# A nanobody against a Thiotrichales cytochrome c domain

A loop methionine, followed by a second methionine and a proline, marked the site on this cytochrome c domain-containing protein from Thiotrichales. Beside the loop lay a glutamine-rich helix. The binder was a nanobody of 121 residues.

Target: MKNISLLKAAGRALRAALLLSAAMLIAAPQVMAGDPLKGGKIYNQQCKQCHGSSGKSTFPGVADFSRGEGLMIADHELLQKIRDGRGMMPAFRGILKDDDISDVITYLRKLRR

Starting design: QVQLVESGGRLVQTGGSLRLSCAASGDTFGIFIMGWFRQAPGKEREFVAAIRSDNGRTYYADSVAGRFTISRDNAKNTVALQMNSLKPEDTAIYYCAALVLTSSGIYKLYWGQGTQVTVSS

This is the structural model for those sequences.
Amino acid sequence: MKNISLLKAAGRALRAALLLSAAMLIAAPQVMAGDPLKGGKIYNQQCKQCHGSSGKSTFPGVADFSRGEGLMIADHELLQKIRDGRGMMPAFRGILKDDDISDVITYLRKLRR
Amino acid sequence: QVQLVESGGRLVQTGGSLRLSCAASGDTFGIFIMGWFRQAPGKEREFVAAIRSDNGRTYYADSVAGRFTISRDNAKNTVALQMNSLKPEDTAIYYCAALVLTSSGIYKLYWGQGTQVTVSS
Repeated sequence: MKNISLLKAAGRALRAALLLSAAMLIAAPQVMAGDPLKGGKIYNQQCKQCHGSSGKSTFPGVADFSRGEGLMIADHELLQKIRDGRGMMPAFRGILKDDDISDVITYLRKLRR
Repeated sequence: QVQLVESGGRLVQTGGSLRLSCAASGDTFGIFIMGWFRQAPGKEREFVAAIRSDNGRTYYADSVAGRFTISRDNAKNTVALQMNSLKPEDTAIYYCAALVLTSSGIYKLYWGQGTQVTVSS
């Protein structure tokens, strides 16, 4: 009788631990990979004029994304740089939403050769 | 919707000076930055100088820094490139460019047709 109750309690504890583990996996960080197809469309409209169609810029002082230039930072830092602009690069705050910029960043990460 | 017209390119002697001008017309309220690029025969187009419309900050290629000066007249949507101490290596077609935020929220890069600068020895 006592051994059956302990087994049932252990079974409930195991199922609770599995559900908590599954919930933690479902609630895992919302680091959503951006949509590189949408990012590519935005890149072609807004970025390629200066950064090149393949990310290989021919302009001095413009990052060569095909070599990873300017991409050696975390996505949230790159998002801020695109949002705020830098030097001759205009700010995209109020022009592209943060999700749009995330899609561009996902696309940029794929331009390395 | 932005037109750029360059003027002032001509033949000059080594060590001479020349001033280029670029006038922007059309939907000019969205101009973020205007500047100059150049292309010598057999070479790729290269950046020369630029000036931001919002704060007047200037940018120069290393090869022209200290010799060229970019300036603007916002009332006329005109930029100028003062070129001093000219060298034969400065020989090129000089293109005006403007990066413009259009009314549809898209940045577009506009180009002039170019003006020839030739520096003789």

All structures and effects on binding described here were computed, and none was measured. Numbering runs sequentially along each chain and follows no antibody scheme. Each step edited the working design, the best binder up to that point. Edited residues are always the binder's, and the residues they touch are the target's.

## Tyr107Val

Tyr107, in CDR3, lay against the target's Pro90, Phe92 and Ile95 and hydrogen-bonded to the Ala91 backbone, while its own backbone bonded to Gln46 and Gln49. With Tyr107Val, the binder was predicted to bind less tightly. Valine kept the glutamine bonds but lost Phe92 and Ala91, probably because it was too short to span this hydrophobic patch.

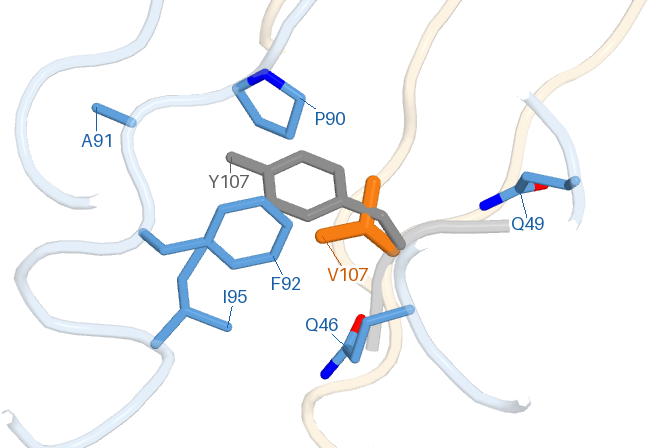
Tyr107Val near Pro90, Phe92 and Ile95, with the old side chain gray, the new one orange and target residues blue. The close-ups each come from a single predicted structure, whose polar contacts are dashed; some don't hold up in repeat predictions, and the text doesn't count them.

## Phe32Tyr + Tyr59Arg + Ile106Phe

Phe32 in CDR1 covered the target's Met88, Met89 and Pro90, the binder's Tyr59 in CDR2 touched Gly87 and Met88, and Ile106 met Gln45 and Gln46. Together the edits destabilized the modelled complex. The new residues kept only Pro90, Met88 and Gln46, respectively. Thinner packing may explain the loss, though no single edit could be blamed.

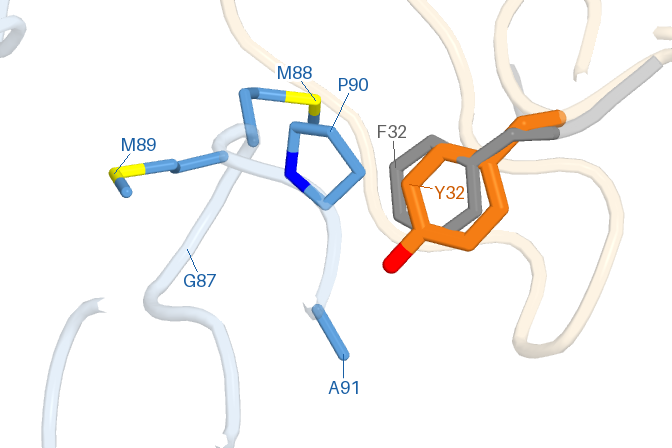
Phe32Tyr beside the target's Met88, Met89 and Pro90.

## Arg57Lys

Arg57, in CDR2, had no steady contact with the target. The Arg57Lys form was predicted to grip about as tightly and was not kept. Lysine preserved the charge and likewise found no partner.

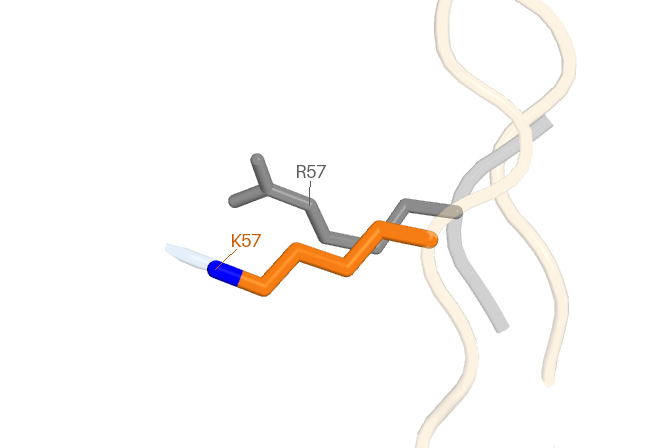
Arg57Lys, with no target residue close enough to draw.

## Leu101Ala + Leu109Ile

In CDR3, Leu101 touched the target's Ile95, while Leu109 rested on Gln49 and bonded to it through the backbone. With both edits in place, predicted binding fell. Isoleucine preserved the Gln49 contacts, but alanine could not reach Ile95, and the binder's Trp111 left the target's Phe59. Lost hydrophobic cover was a plausible cause.

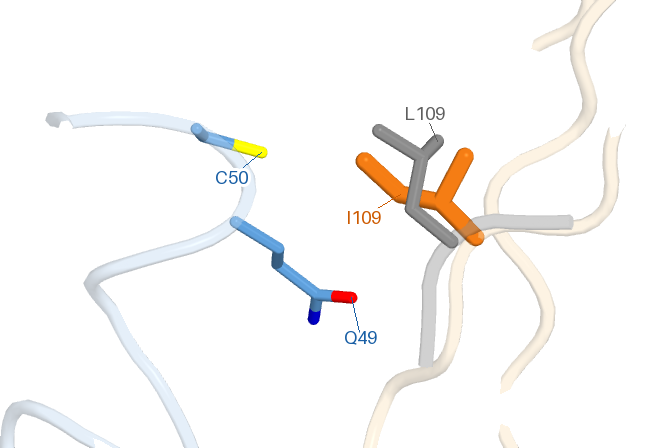
Leu109Ile beside the target's Gln49 and Cys50.

## Phe32Tyr + Leu99Met + Tyr107Phe

Phe32, Leu99 in CDR3 and Tyr107 all converged on the target's Pro90. The model indicated that these edits strengthened the interface, and the variant became the working design.

All three new residues touched Pro90. Phe107 gave up the Ala91 bond but still reached Phe92 and Ile95, suggesting that the ring mattered more than the hydroxyl. The binder's Ile33, Phe37 and Ala50 gained contacts with Pro90, Met88 and Gly87, respectively. Phe32Tyr had also appeared in a weaker variant, so its own contribution remained unclear.

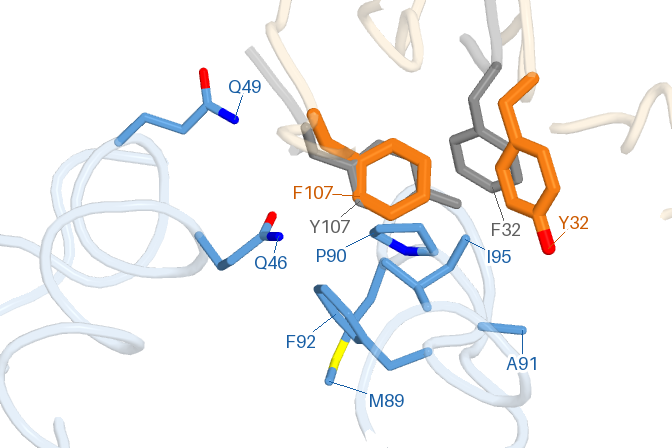
Tyr107Phe and Phe32Tyr around the target's Pro90, Phe92 and Ile95.

## Gly35Arg

Gly35, in CDR1, only grazed the target's Met88. With Gly35Arg, the binder was expected to bind far less tightly. Arginine bonded to the Met88 backbone, but the contacts just gained by the binder's Ile33, Phe37 and Ala50 disappeared. A long, charged side chain probably crowded the space that received the methionine.

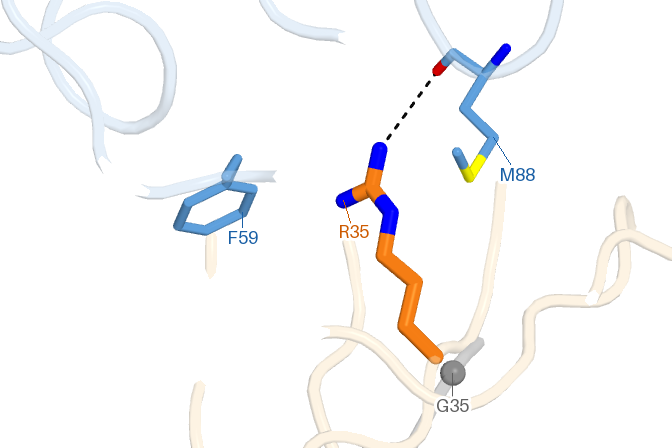
Gly35Arg near the target's Phe59 and Met88, with the old binder laid onto the new pose.

## Ile33Ala + Tyr59Phe + Phe107Asn

Ile33 touched the target's Met88 and Pro90, the binder's Tyr59 now lay on Arg86 and Gly87, and Phe107 covered the hydrophobic patch. The combination greatly destabilized the computed complex. The new phenylalanine kept its partners, but Ala33 lost Pro90, and Asn107, though bonded to both glutamines, lost Phe92 and Ile95. As with valine, removing the ring probably hurt.

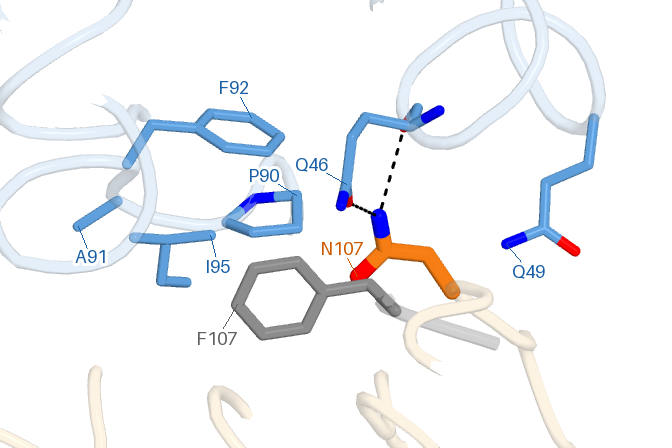
Phe107Asn among the target's Gln46, Gln49, Pro90, Phe92 and Ile95.

## Ala50Leu

Ala50, in CDR2, sat against the target's Gly87 and Met88. The Ala50Leu form was predicted to grip more tightly and was carried forward. Leucine had the same partners, while the binder's Phe47 left Met88 and its Tyr59 left Arg86. The contacts alone did not explain the gain, but a larger nonpolar side chain may have fitted the methionine more closely.

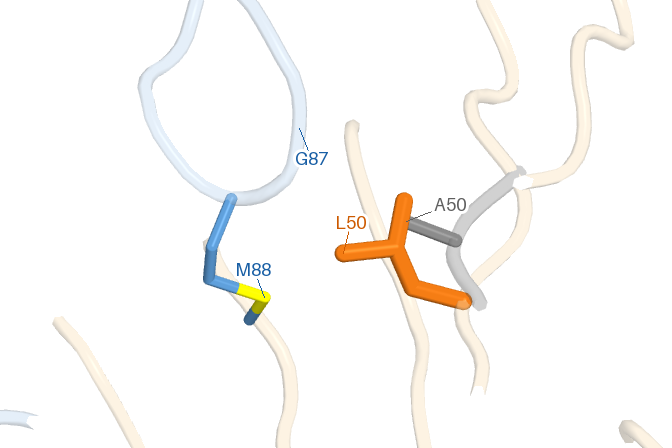
Ala50Leu against the target's Gly87 and Met88.

## Leu109Tyr

Leu109 kept its backbone bond to Gln49 and by now leaned on the target's Phe59. With Leu109Tyr in place, predicted binding fell sharply. Tyrosine added contact with Cys50 and a bond to the Met88 backbone, yet the binder's Ile33 lost Pro90 and its Ile106 lost Gln45. The bulky ring may have pushed the surrounding interface out of register.

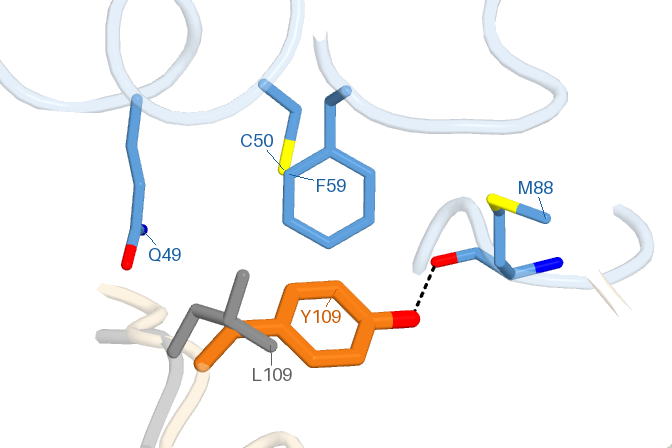
Leu109Tyr among the target's Gln49, Cys50, Phe59 and Met88.

## Gly30Ser + Ile33Val

In CDR1, Gly30 had no steady partner, and Ile33 touched the target's Met88 and Pro90. In the model the pair strengthened the interface, and both edits joined the working design. Ser30 made no lasting contact, Val33 kept only Met88, and the binder's Tyr32 settled back onto Pro90. A smaller neighbour may have let the tyrosine seat better, although neither edit was tried alone.

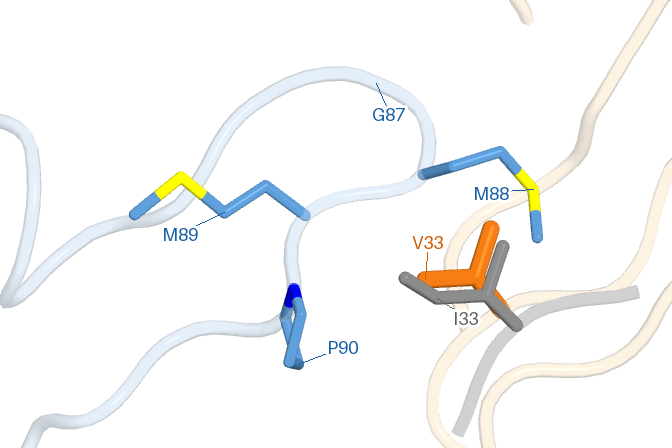
Ile33Val beside the target's loop from Gly87 to Pro90.

## Leu50Arg + Leu109Gln

Leu50 lay on the target's Gly87 and Met88, and Leu109 met Gln49 and Phe59. With these edits, the binder was predicted to bind far less tightly. No reliable pose emerged, so new contacts could not be read. Both edits put polar groups against largely nonpolar surface, a likely cost.

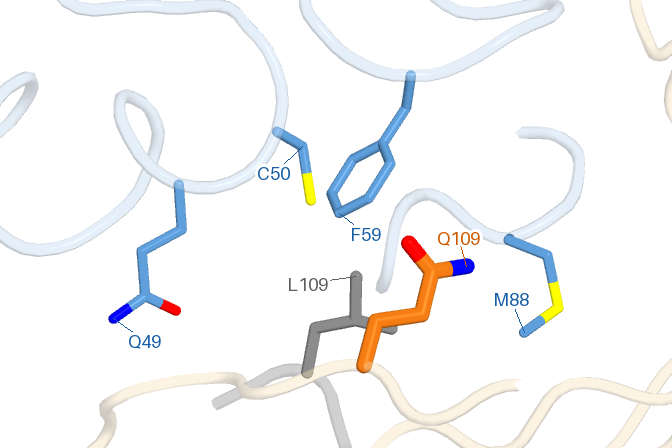
Leu109Gln with the target's Gln49, Cys50, Phe59 and Met88.

## Ala98Met

Ala98, at the base of CDR3, just brushed the target's Met88. The edit left the modelled complex about as stable and was not adopted. Methionine also made only glancing contact, so its extra length apparently went unused.

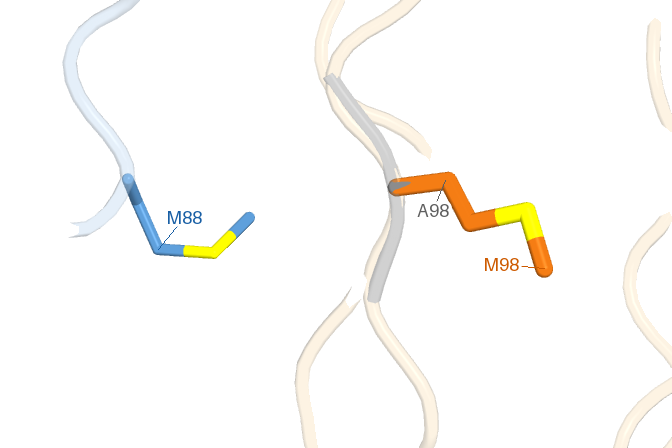
Ala98Met near the target's Met88.

## Val33Ser + Ser53Gly + Met99His

Val33 touched the target's Met88, Met99 touched Pro90, and Ser53 in CDR2 had no steady partner. This form was predicted to grip far less tightly. His99 stayed on Pro90, but Ser33 lost Met88. The binder's Arg52 lost Arg86 and its bonds to the Gly87 and Met89 backbone, while its Tyr32 gained a bond to the Ala91 backbone. Reduced nonpolar packing and a looser CDR2 could both have contributed.

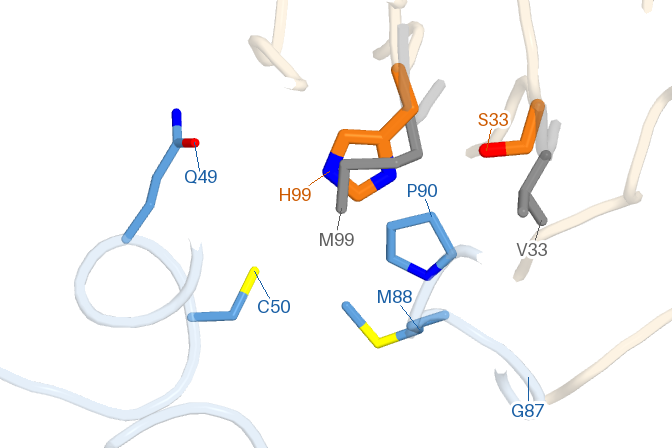
Met99His and Val33Ser near the target's Gly87, Met88 and Pro90.

## Gly105Asp + Lys108Arg

In CDR3, Gly105 bonded to the target's Gln46 through its backbone, and Lys108 was only marginally in contact with Gln49. With both edits in place, predicted binding stayed about level, and the working design stood. Asp105 kept the bond, which needed no side chain. Arg108 added one to the Gln45 backbone, perhaps too exposed to water to help.

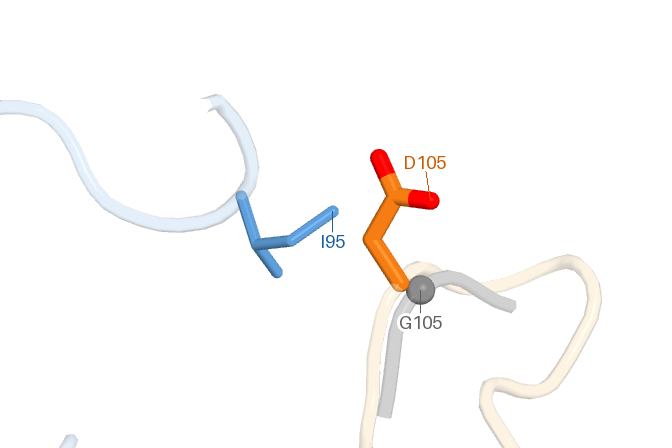
Gly105Asp with the target's Ile95.

## Val33Phe + Leu50Met + Leu109Asn

Val33 and Leu50 both touched the target's Met88, while Leu109 met Gln49 and Phe59. The model indicated a much weaker interface and gave no dependable pose. Crowding at Met88 or a polar amide beside Phe59 could have been responsible, but the edits could not be separated.

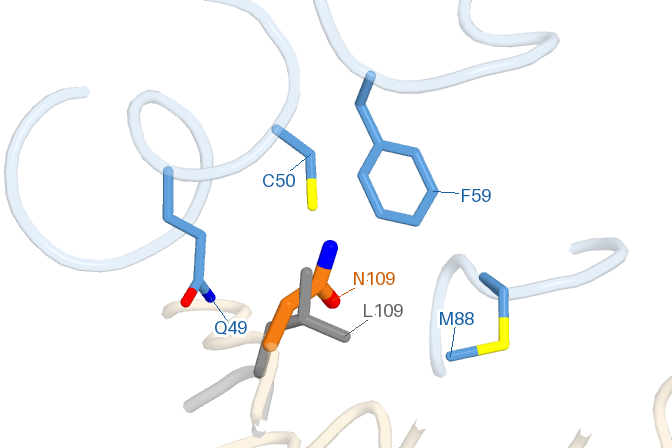
Leu109Asn near the target's Gln49, Cys50, Phe59 and Met88, with the variant laid onto the earlier design's pose.

## Arg52Pro + Phe107Pro

Arg52, in CDR2, lay along the target's Arg86 and bonded to the backbone of Asp84, Gly87 and Met89. Phe107 joined the glutamines to the hydrophobic patch. With these prolines, the binder was expected to bind far less tightly, and its placement was uncertain. Proline has no backbone NH, guanidinium group or aromatic ring, so both anchors were probably lost.

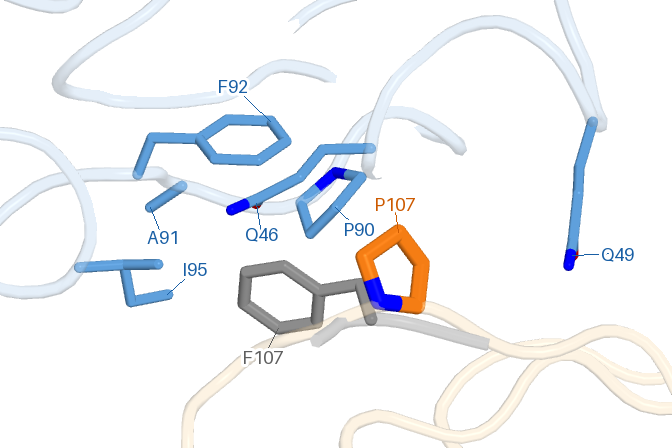
Phe107Pro with the target's Gln46, Gln49, Pro90, Phe92 and Ile95.

## What the target wanted

The best design carried Gly30Ser + Phe32Tyr + Ile33Val + Ala50Leu + Leu99Met + Tyr107Phe. It was predicted to bind far better than the start, with a confidently modelled interface.

Final design: QVQLVESGGRLVQTGGSLRLSCAASGDTFSIYVMGWFRQAPGKEREFVALIRSDNGRTYYADSVAGRFTISRDNAKNTVALQMNSLKPEDTAIYYCAAMVLTSSGIFKLYWGQGTQVTVSS

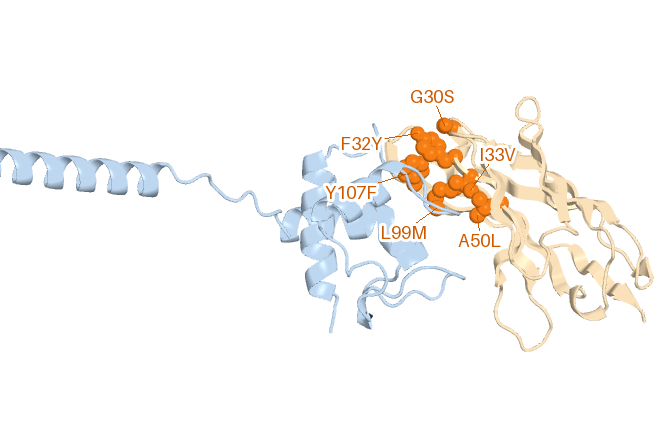
The final complex, with the target pale blue, the binder pale orange and side chains changed from the start as orange spheres.

The predictions favored close, nonpolar packing around the target's Met88, from valine at binder position 33, leucine at 50 and the framework's Phe37, with glycine at 35 leaving room. The patch of Pro90, Phe92 and Ile95 was best served by an aromatic ring at binder position 107, supported by Tyr32, Met99 and Leu101. Leucine suited position 109, beside the target's Phe59.

The best design's hydrogen bonds all involved backbone: the binder's Arg52 held the target's loop, and its main chain at 105, 107 and 109 held Gln46 and Gln49. Binder positions 57, 98, 105 and 108 tolerated the edits tried, without gain. The predictions argued against bulk at 35 or 109 and against losing the ring at 107. Less certainly, since those edits came in groups, they disfavored polar residues at 33, 50 or 109 and prolines at the anchors. Extra hydrogen bonds did not make up for disturbed packing.